# Designing a nanobody against a DUF2267 domain-containing protein

The target was a DUF2267 domain-containing protein from Actinomycetes.

Target sequence: MKYNEFIEAVAGRVGGSQDEAAVLAVAVLATLAERLTADEAHDLSSELPKALQGPLRGRRSRPAEAFGVDEFVRRVAERAGVGPDRARVGTRAVFATLHEAVSGGEFRDVVAQLPPEFADLIETVPRHTRAPG

Starting nanobody, numbered sequentially along the chain: QVQLVESGGGLVQAGGSLRLSCAASGSSISRYTMGWYRQAPGKQRELVAVIFRFGYTIYADSVEGRSTISSDNAKNTVYLQLSSLKPEDTAVYYCNAFKLGKDEGGGEESYWGQGTQVTVSS

Folding the sequences together gives this model.
Amino acid sequence: MKYNEFIEAVAGRVGGSQDEAAVLAVAVLATLAERLTADEAHDLSSELPKALQGPLRGRRSRPAEAFGVDEFVRRVAERAGVGPDRARVGTRAVFATLHEAVSGGEFRDVVAQLPPEFADLIETVPRHTRAPG
Amino acid sequence: QVQLVESGGGLVQAGGSLRLSCAASGSSISRYTMGWYRQAPGKQRELVAVIFRFGYTIYADSVEGRSTISSDNAKNTVYLQLSSLKPEDTAVYYCNAFKLGKDEGGGEESYWGQGTQVTVSS
């Protein structure tokens, strides 16, 4: 999946602009890099468009942090500069887009590192409407 | 509100380098996702590079490895360093400042400069 296709898919799921989708995508990937082991974040990044690999790389020797879904959403909200409800919507949209973008094996490996409370965030999010422009 | 003024464009030989500047006024660039976009004749405007408030950067594939976006909060200015320039880099380059509303009443804010021309001769 190319960068613009990834961002369009996120935008379609959040019902927002491509600029908002880019902010949310990077915020979620940067937060995911903190929650995953460095090896898994690197493996995930290798299946993403080059422009989206940066947030997942550069943490080679740092251990994964063990935080749950509420802290995940709070970090996304802080990074993106949005309220927690918008951060949750964006997080679900990015996970759904990752599921489309990467191999089933890679997505399963990511999910295996997340505690069960992430199930609601991992749920597939359909694309509702595409905003014009 | 923020006002953006680009500078540093011009005519450059292929293989050369340019540093584009985007001077902001009216608000601090630290409040915004700052970006560079370009539009060549007959083409749609495209992303070149973005620097997010938390410091991560994104580059378009077409400029990856030969561009660097950076910011200087003290000068309230964002830069785009372009190197190994090619004729296909010929375009008007635009600076953008973008942020989302934090509260439910704030929509997104997007501000654009007027652009600076970059022309790369073969």

All structures here are predictions, and the effect of each replacement was computed from them rather than measured.

## Phe98→Tyr

Replacing Phe98 with tyrosine in the binder's CDR3 gave a variant that scored far below the starting design. The phenylalanine had rested against the target's Asp19, Glu20 and Val23, but with tyrosine no reliable binding arrangement emerged. Perhaps the added hydroxyl had no room against this helix.

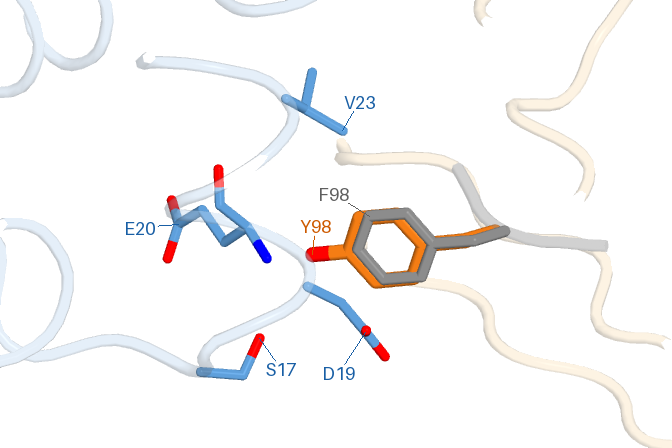
Phe98→Tyr beside target Ser17, Asp19, Glu20 and Val23, with the old side chain gray, the new one orange and the target's residues blue. Each close-up shows one of several predicted models, with close polar atoms joined by dashes; a bond that most other predictions lack is treated as absent in the text.

## Lys102→Val

Further along CDR3, Lys102→Val underperformed the starting design in silico. The lysine's backbone had hydrogen-bonded to that of target Gly83, whereas valine kept no consistent contact. A short, branched side chain may have suited this stretch of the loop poorly.

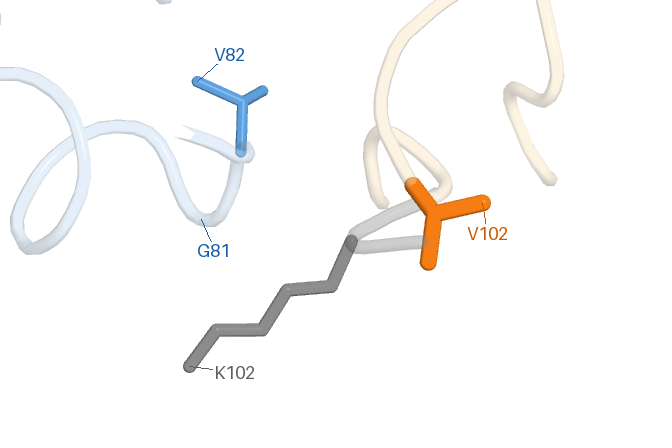
Lys102→Val near target Gly81 and Val82.

## Gly101→Ser

The predicted effect of Gly101→Ser, also in CDR3, was strongly positive, and the variant became the best design so far. Glycine had only grazed the target's Gly81 and Val82, and serine merely brushed Gly81. Next door, however, binder Lys102 traded its backbone hydrogen bond for packing against both residues. Serine is less flexible than glycine, so it may have helped by shaping the loop.

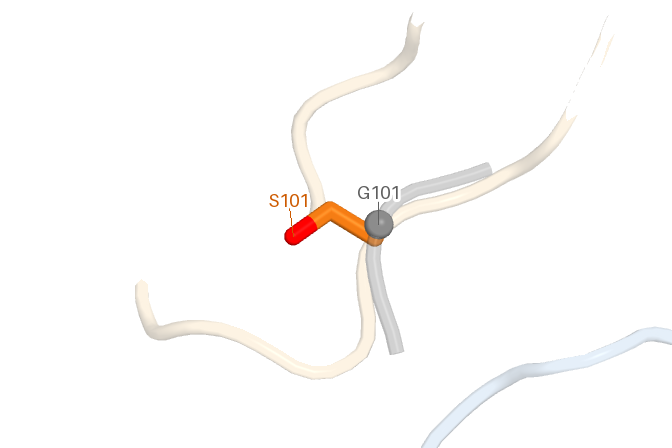
Gly101→Ser, with no target residue close enough to be drawn.

## Leu100→Phe

With Leu100→Phe in CDR3, the variant fell far below the best design so far in silico. Leucine had nestled among the target's Glu20, Val23 and Val82, while phenylalanine left the placement of the nanobody uncertain. The rigid ring was probably a poor fit for that space.

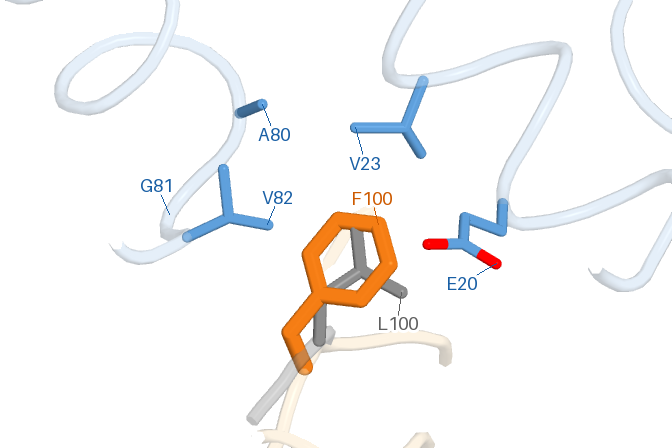
Leu100→Phe among target Glu20, Val23, Ala80, Gly81 and Val82.

## Leu100→Arg

Leu100→Arg scored below the best design so far. Arginine still touched target Val82 and made a salt bridge with Glu20, but it lost leucine's contact with Val23 and brought its positive charge near the target's Arg86. The salt bridge apparently could not make up for placing a charge in a partly hydrophobic site.

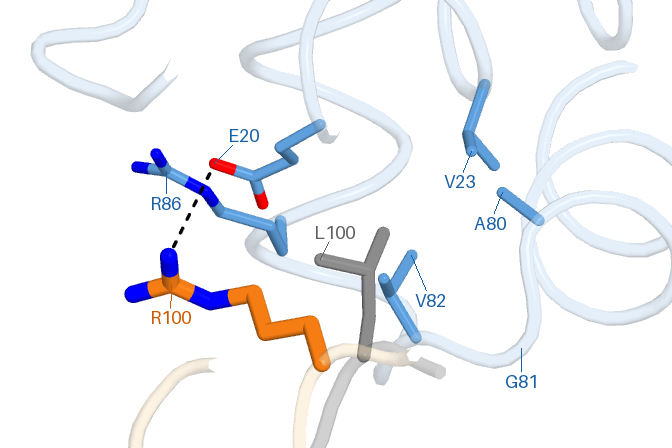
Leu100→Arg with target Glu20, Val23, Val82 and Arg86.

## Lys102→Arg

The predicted effect of Lys102→Arg was neutral, and it was not kept at this stage. Like lysine, arginine lay against target Gly81 and Val82. It added a salt bridge with Glu78 and a hydrogen bond to the Val82 backbone, but these brought no clear gain.

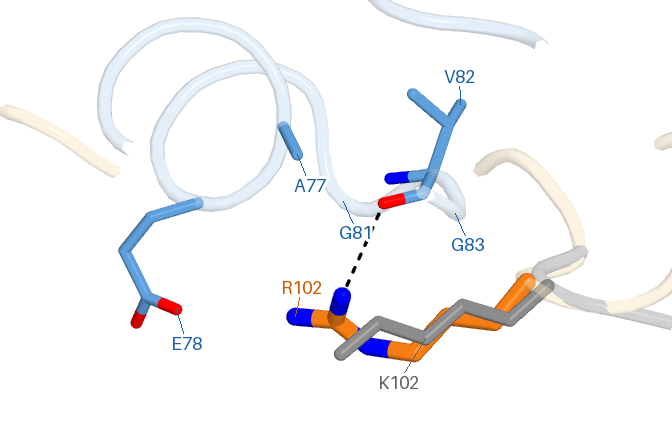
Lys102→Arg beside target Glu78, Gly81, Val82 and Gly83.

## Arg53→Lys

In CDR2, Arg53→Lys scored level with the best design so far, so arginine stayed. It had donated hydrogen bonds to the backbone of target Glu78 and Arg79, whereas lysine only skimmed Gly81. Those bonds therefore seemed dispensable, at least with a positive charge retained.

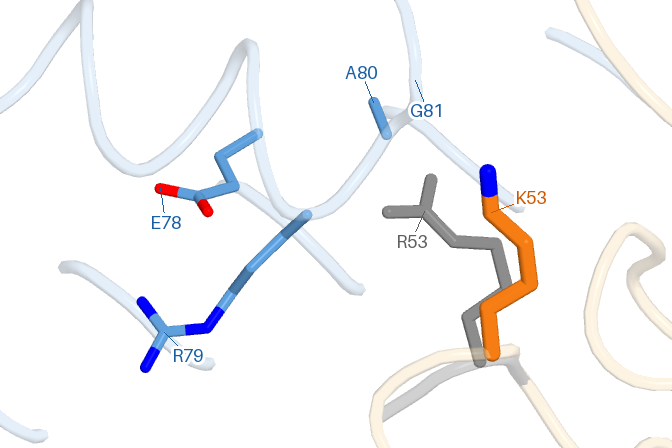
Arg53→Lys near target Glu78, Arg79, Ala80 and Gly81.

## Phe98→Leu

Phe98→Leu outperformed the best design so far in silico and was carried forward alongside Ser101. Where the ring had touched target Asp19, Glu20 and Val23, leucine touched only Asp19, and binder Glu104 now sat near the like-charged Asp85 of the target. These contacts do not explain the improvement.

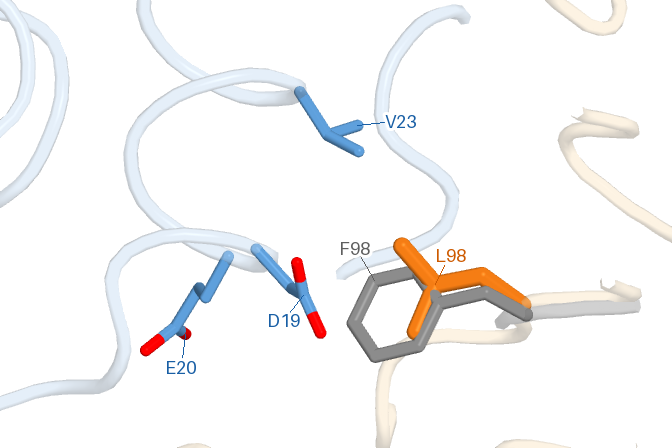
Phe98→Leu facing target Asp19, Glu20 and Val23.

## Gly106→Asp

The CDR3 replacement Gly106→Asp had a negative predicted effect. Glycine had lightly touched the target's Glu20 and Arg86, and aspartate made no lasting contact. The loop may have needed glycine's flexibility here, or the acidic target surface nearby may have repelled the new charge.

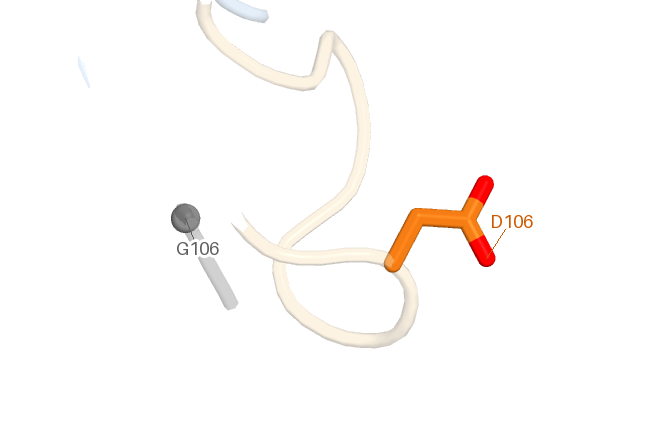
Gly106→Asp, with the old binder laid onto the new pose and no target residue near enough to draw.

## Thr33→Asn/Tyr56→Ala/Lys102→Arg

Combining Thr33→Asn in CDR1, Tyr56→Ala in CDR2 and Lys102→Arg in CDR3 gave a variant that scored above the best design so far, and all three were kept. Asn33, like threonine, just reached target Val23. Ala56 gave up the tyrosine's packing against target Val26, Gly54 and Pro55 and its hydrogen bonds to the Ala51 and Gly54 backbone, leaving only a light touch on Val26.

Meanwhile, binder Ile58 gained contact with target Ala51 and Pro55, and framework Leu47 with target Tyr3. Arg102 held the packing on target Gly81 and Val82 and regained the backbone bond with Gly83. Removing the tyrosine may have let its neighbors settle closer, but no single replacement can be credited, and Lys102→Arg alone had been neutral.

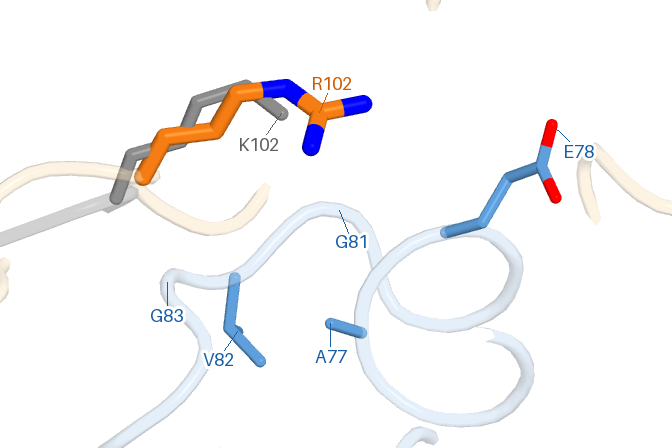
Lys102→Arg near target Glu78, Gly81, Val82 and Gly83.

## Thr57→Met/Leu100→Ser/Glu104→Arg

The predicted effect of Thr57→Met in CDR2, together with Leu100→Ser and Glu104→Arg in CDR3, was strongly negative. Met57 stayed at the fringe near target Pro55, and Arg104 found no stable partner, although glutamate had been close to target Asp85. Ser100 swapped leucine's packing for a hydrogen bond to the backbone of target Ala80, and binder Arg102 lost its packing too. Losing the leucine is a plausible cause, though it was not isolated.

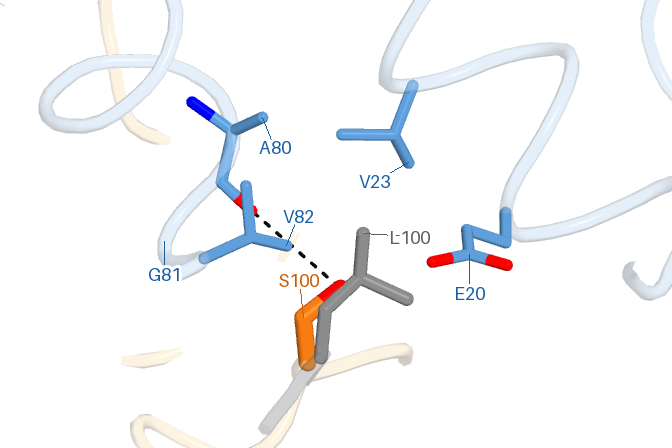
Leu100→Ser among target Glu20, Val23, Ala80 and Val82.

## Leu98→Phe

The reversal Leu98→Phe scored on a par with the best design so far, and leucine was retained. The ring recovered its contacts with target Glu20 and Val23, while framework Glu64 lost its salt bridge with target Lys50. Leucine's earlier advantage thus appeared to depend on the surrounding sequence.

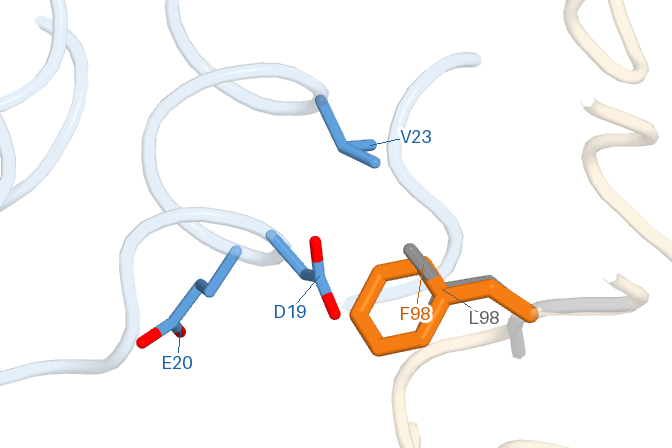
Leu98→Phe against target Asp19, Glu20 and Val23.

## Leu100→Met

Leu100→Met made no clear difference in silico and was not adopted. Methionine preserved the contacts with target Glu20 and Val82 and touched Ala80 in place of Val23. Being hydrophobic, flexible and close to leucine in size, it could probably adapt where phenylalanine and arginine could not.

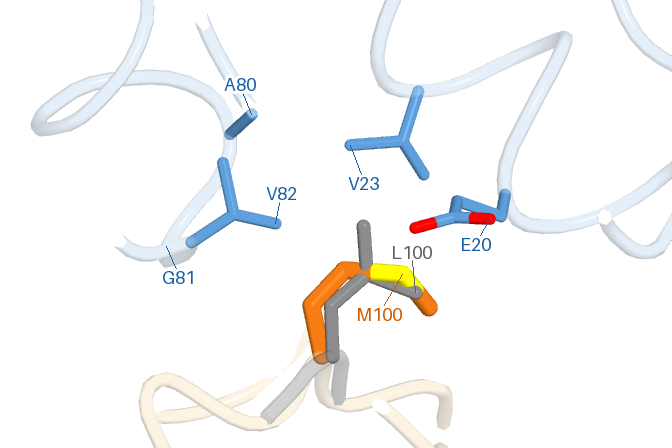
Leu100→Met with target Glu20, Val23, Ala80 and Val82.

## Ser101→Arg/Glu104→Asp/Glu108→Leu

The CDR3 variant Ser101→Arg/Glu104→Asp/Glu108→Leu roughly matched the best design so far in silico and was set aside. Arg101, like serine, hardly met the target. Asp104 remained near target Asp85, but now packed there and hydrogen-bonded to the backbone of Gly83 and Arg86. Leu108 lost glutamate's hydrogen bond to target Ser17, along with its unfavorable closeness to Asp19. Gains and losses may have cancelled.

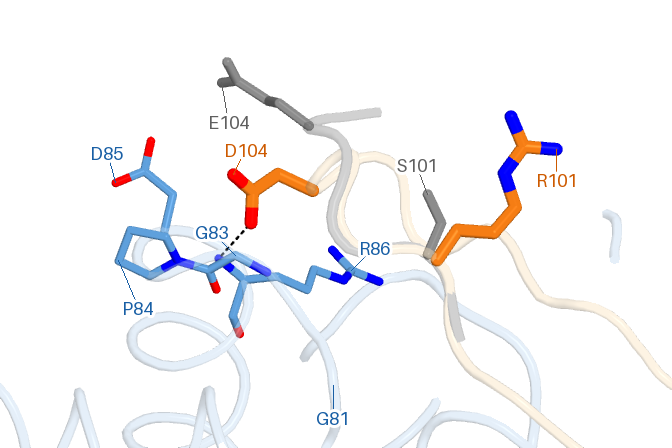
Glu104→Asp and Ser101→Arg near target Gly81, Gly83, Asp85 and Arg86.

## Arg53→Thr/Ile58→Asn/Arg102→Met

Arg53→Thr and Ile58→Asn in CDR2, joined by Arg102→Met in CDR3, underperformed by a wide margin in silico. The nanobody was predicted to sit differently on the target. Thr53 lost arginine's hydrogen bonds, and Asn58 left target Tyr3, Ala51 and Pro55 to bond with the Gly81 backbone. Met102 moved from the target's Gly81 loop to Tyr3, Val26 and Ala51. With three contacting side chains changed at once, the loss cannot be assigned to one.

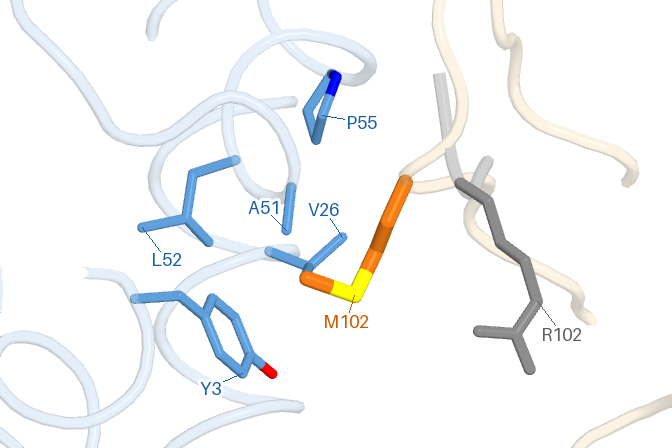
Arg102→Met near target Tyr3, Val26 and Ala51, with the old binder laid onto the new pose.

## Glu108→Arg

Reversing a CDR3 charge with Glu108→Arg had a neutral predicted effect, so glutamate remained. Arginine kept the hydrogen bond to target Ser17 and turned the like-charge pairing with Asp19 into a salt bridge, while binder Phe54 lost contact with target Ala30. Charge matching seemed to count for little here.

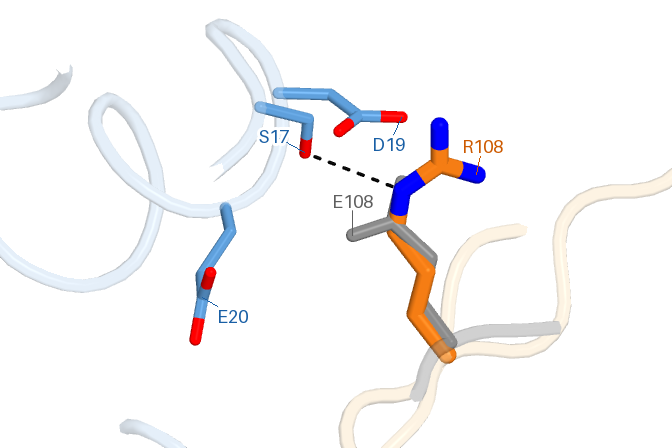
Glu108→Arg beside target Ser17, Asp19 and Glu20.

## Glu104→Asp

On its own, Glu104→Asp scored about the same as the best design so far and was not kept. The shorter side chain packed against target Asp85 but still placed two negative charges together, and binder Arg102 lost contact with target Val82.

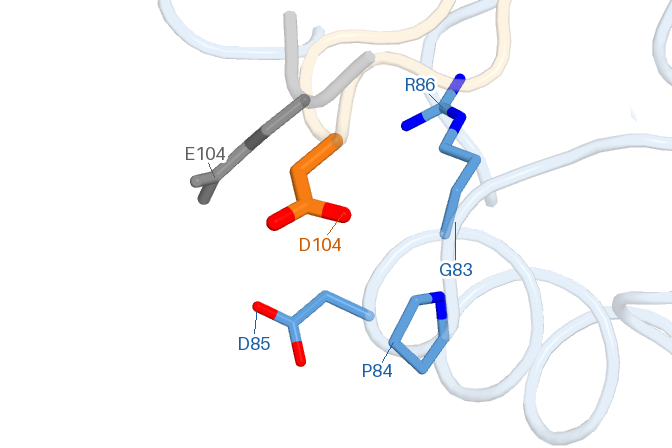
Glu104→Asp near target Gly83, Pro84, Asp85 and Arg86.

## The final design

The best design overall carried Thr33→Asn/Tyr56→Ala/Phe98→Leu/Gly101→Ser/Lys102→Arg. It scored far above the starting nanobody, and its interface was predicted with confidence.

Final sequence: QVQLVESGGGLVQAGGSLRLSCAASGSSISRYNMGWYRQAPGKQRELVAVIFRFGATIYADSVEGRSTISSDNAKNTVYLQLSSLKPEDTAVYYCNALKLSRDEGGGEESYWGQGTQVTVSS

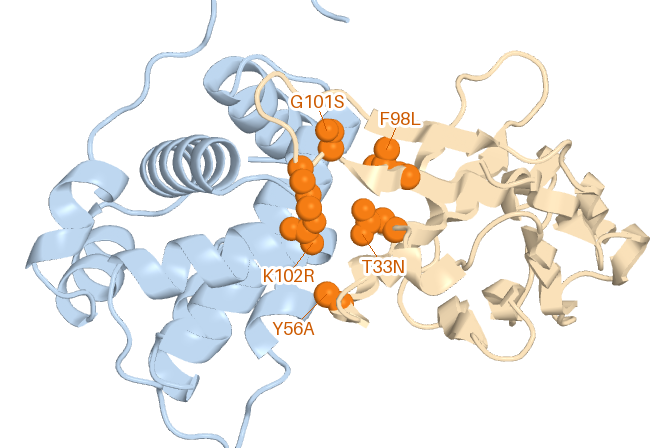
The final complex, with the target pale blue, the binder pale orange and the side chains that differ from the start as orange spheres.

## What this target wants from a binder

The predictions favored a largely hydrophobic interface. Binder Phe52 and Phe54 covered the target helix around Val23 and Val26, though neither was varied. Binder Leu47 met target Tyr3, as did Ile58, which also reached Ala51 and Pro55, and binder Glu64 paired with target Lys50. Position 56 did not need its tyrosine, at least alongside Asn33 and Arg102.

In CDR3, the predictions favored a medium-sized, nonaromatic hydrophobic side chain, leucine or methionine, at position 100 near target Glu20 and Val82. Position 98 accepted leucine or phenylalanine. Serine at 101 gave the one large gain, possibly through loop shape, and position 102 suited a long, basic side chain along the target's Gly81 to Gly83 loop.

The predictions disfavored tyrosine at binder position 98, phenylalanine or arginine at 100, valine at 102 and aspartate at 106. New salt bridges from positions 100, 102 and 108 brought no computed gain by themselves, suggesting that fit and loop shape matter more to this target than added charge pairs.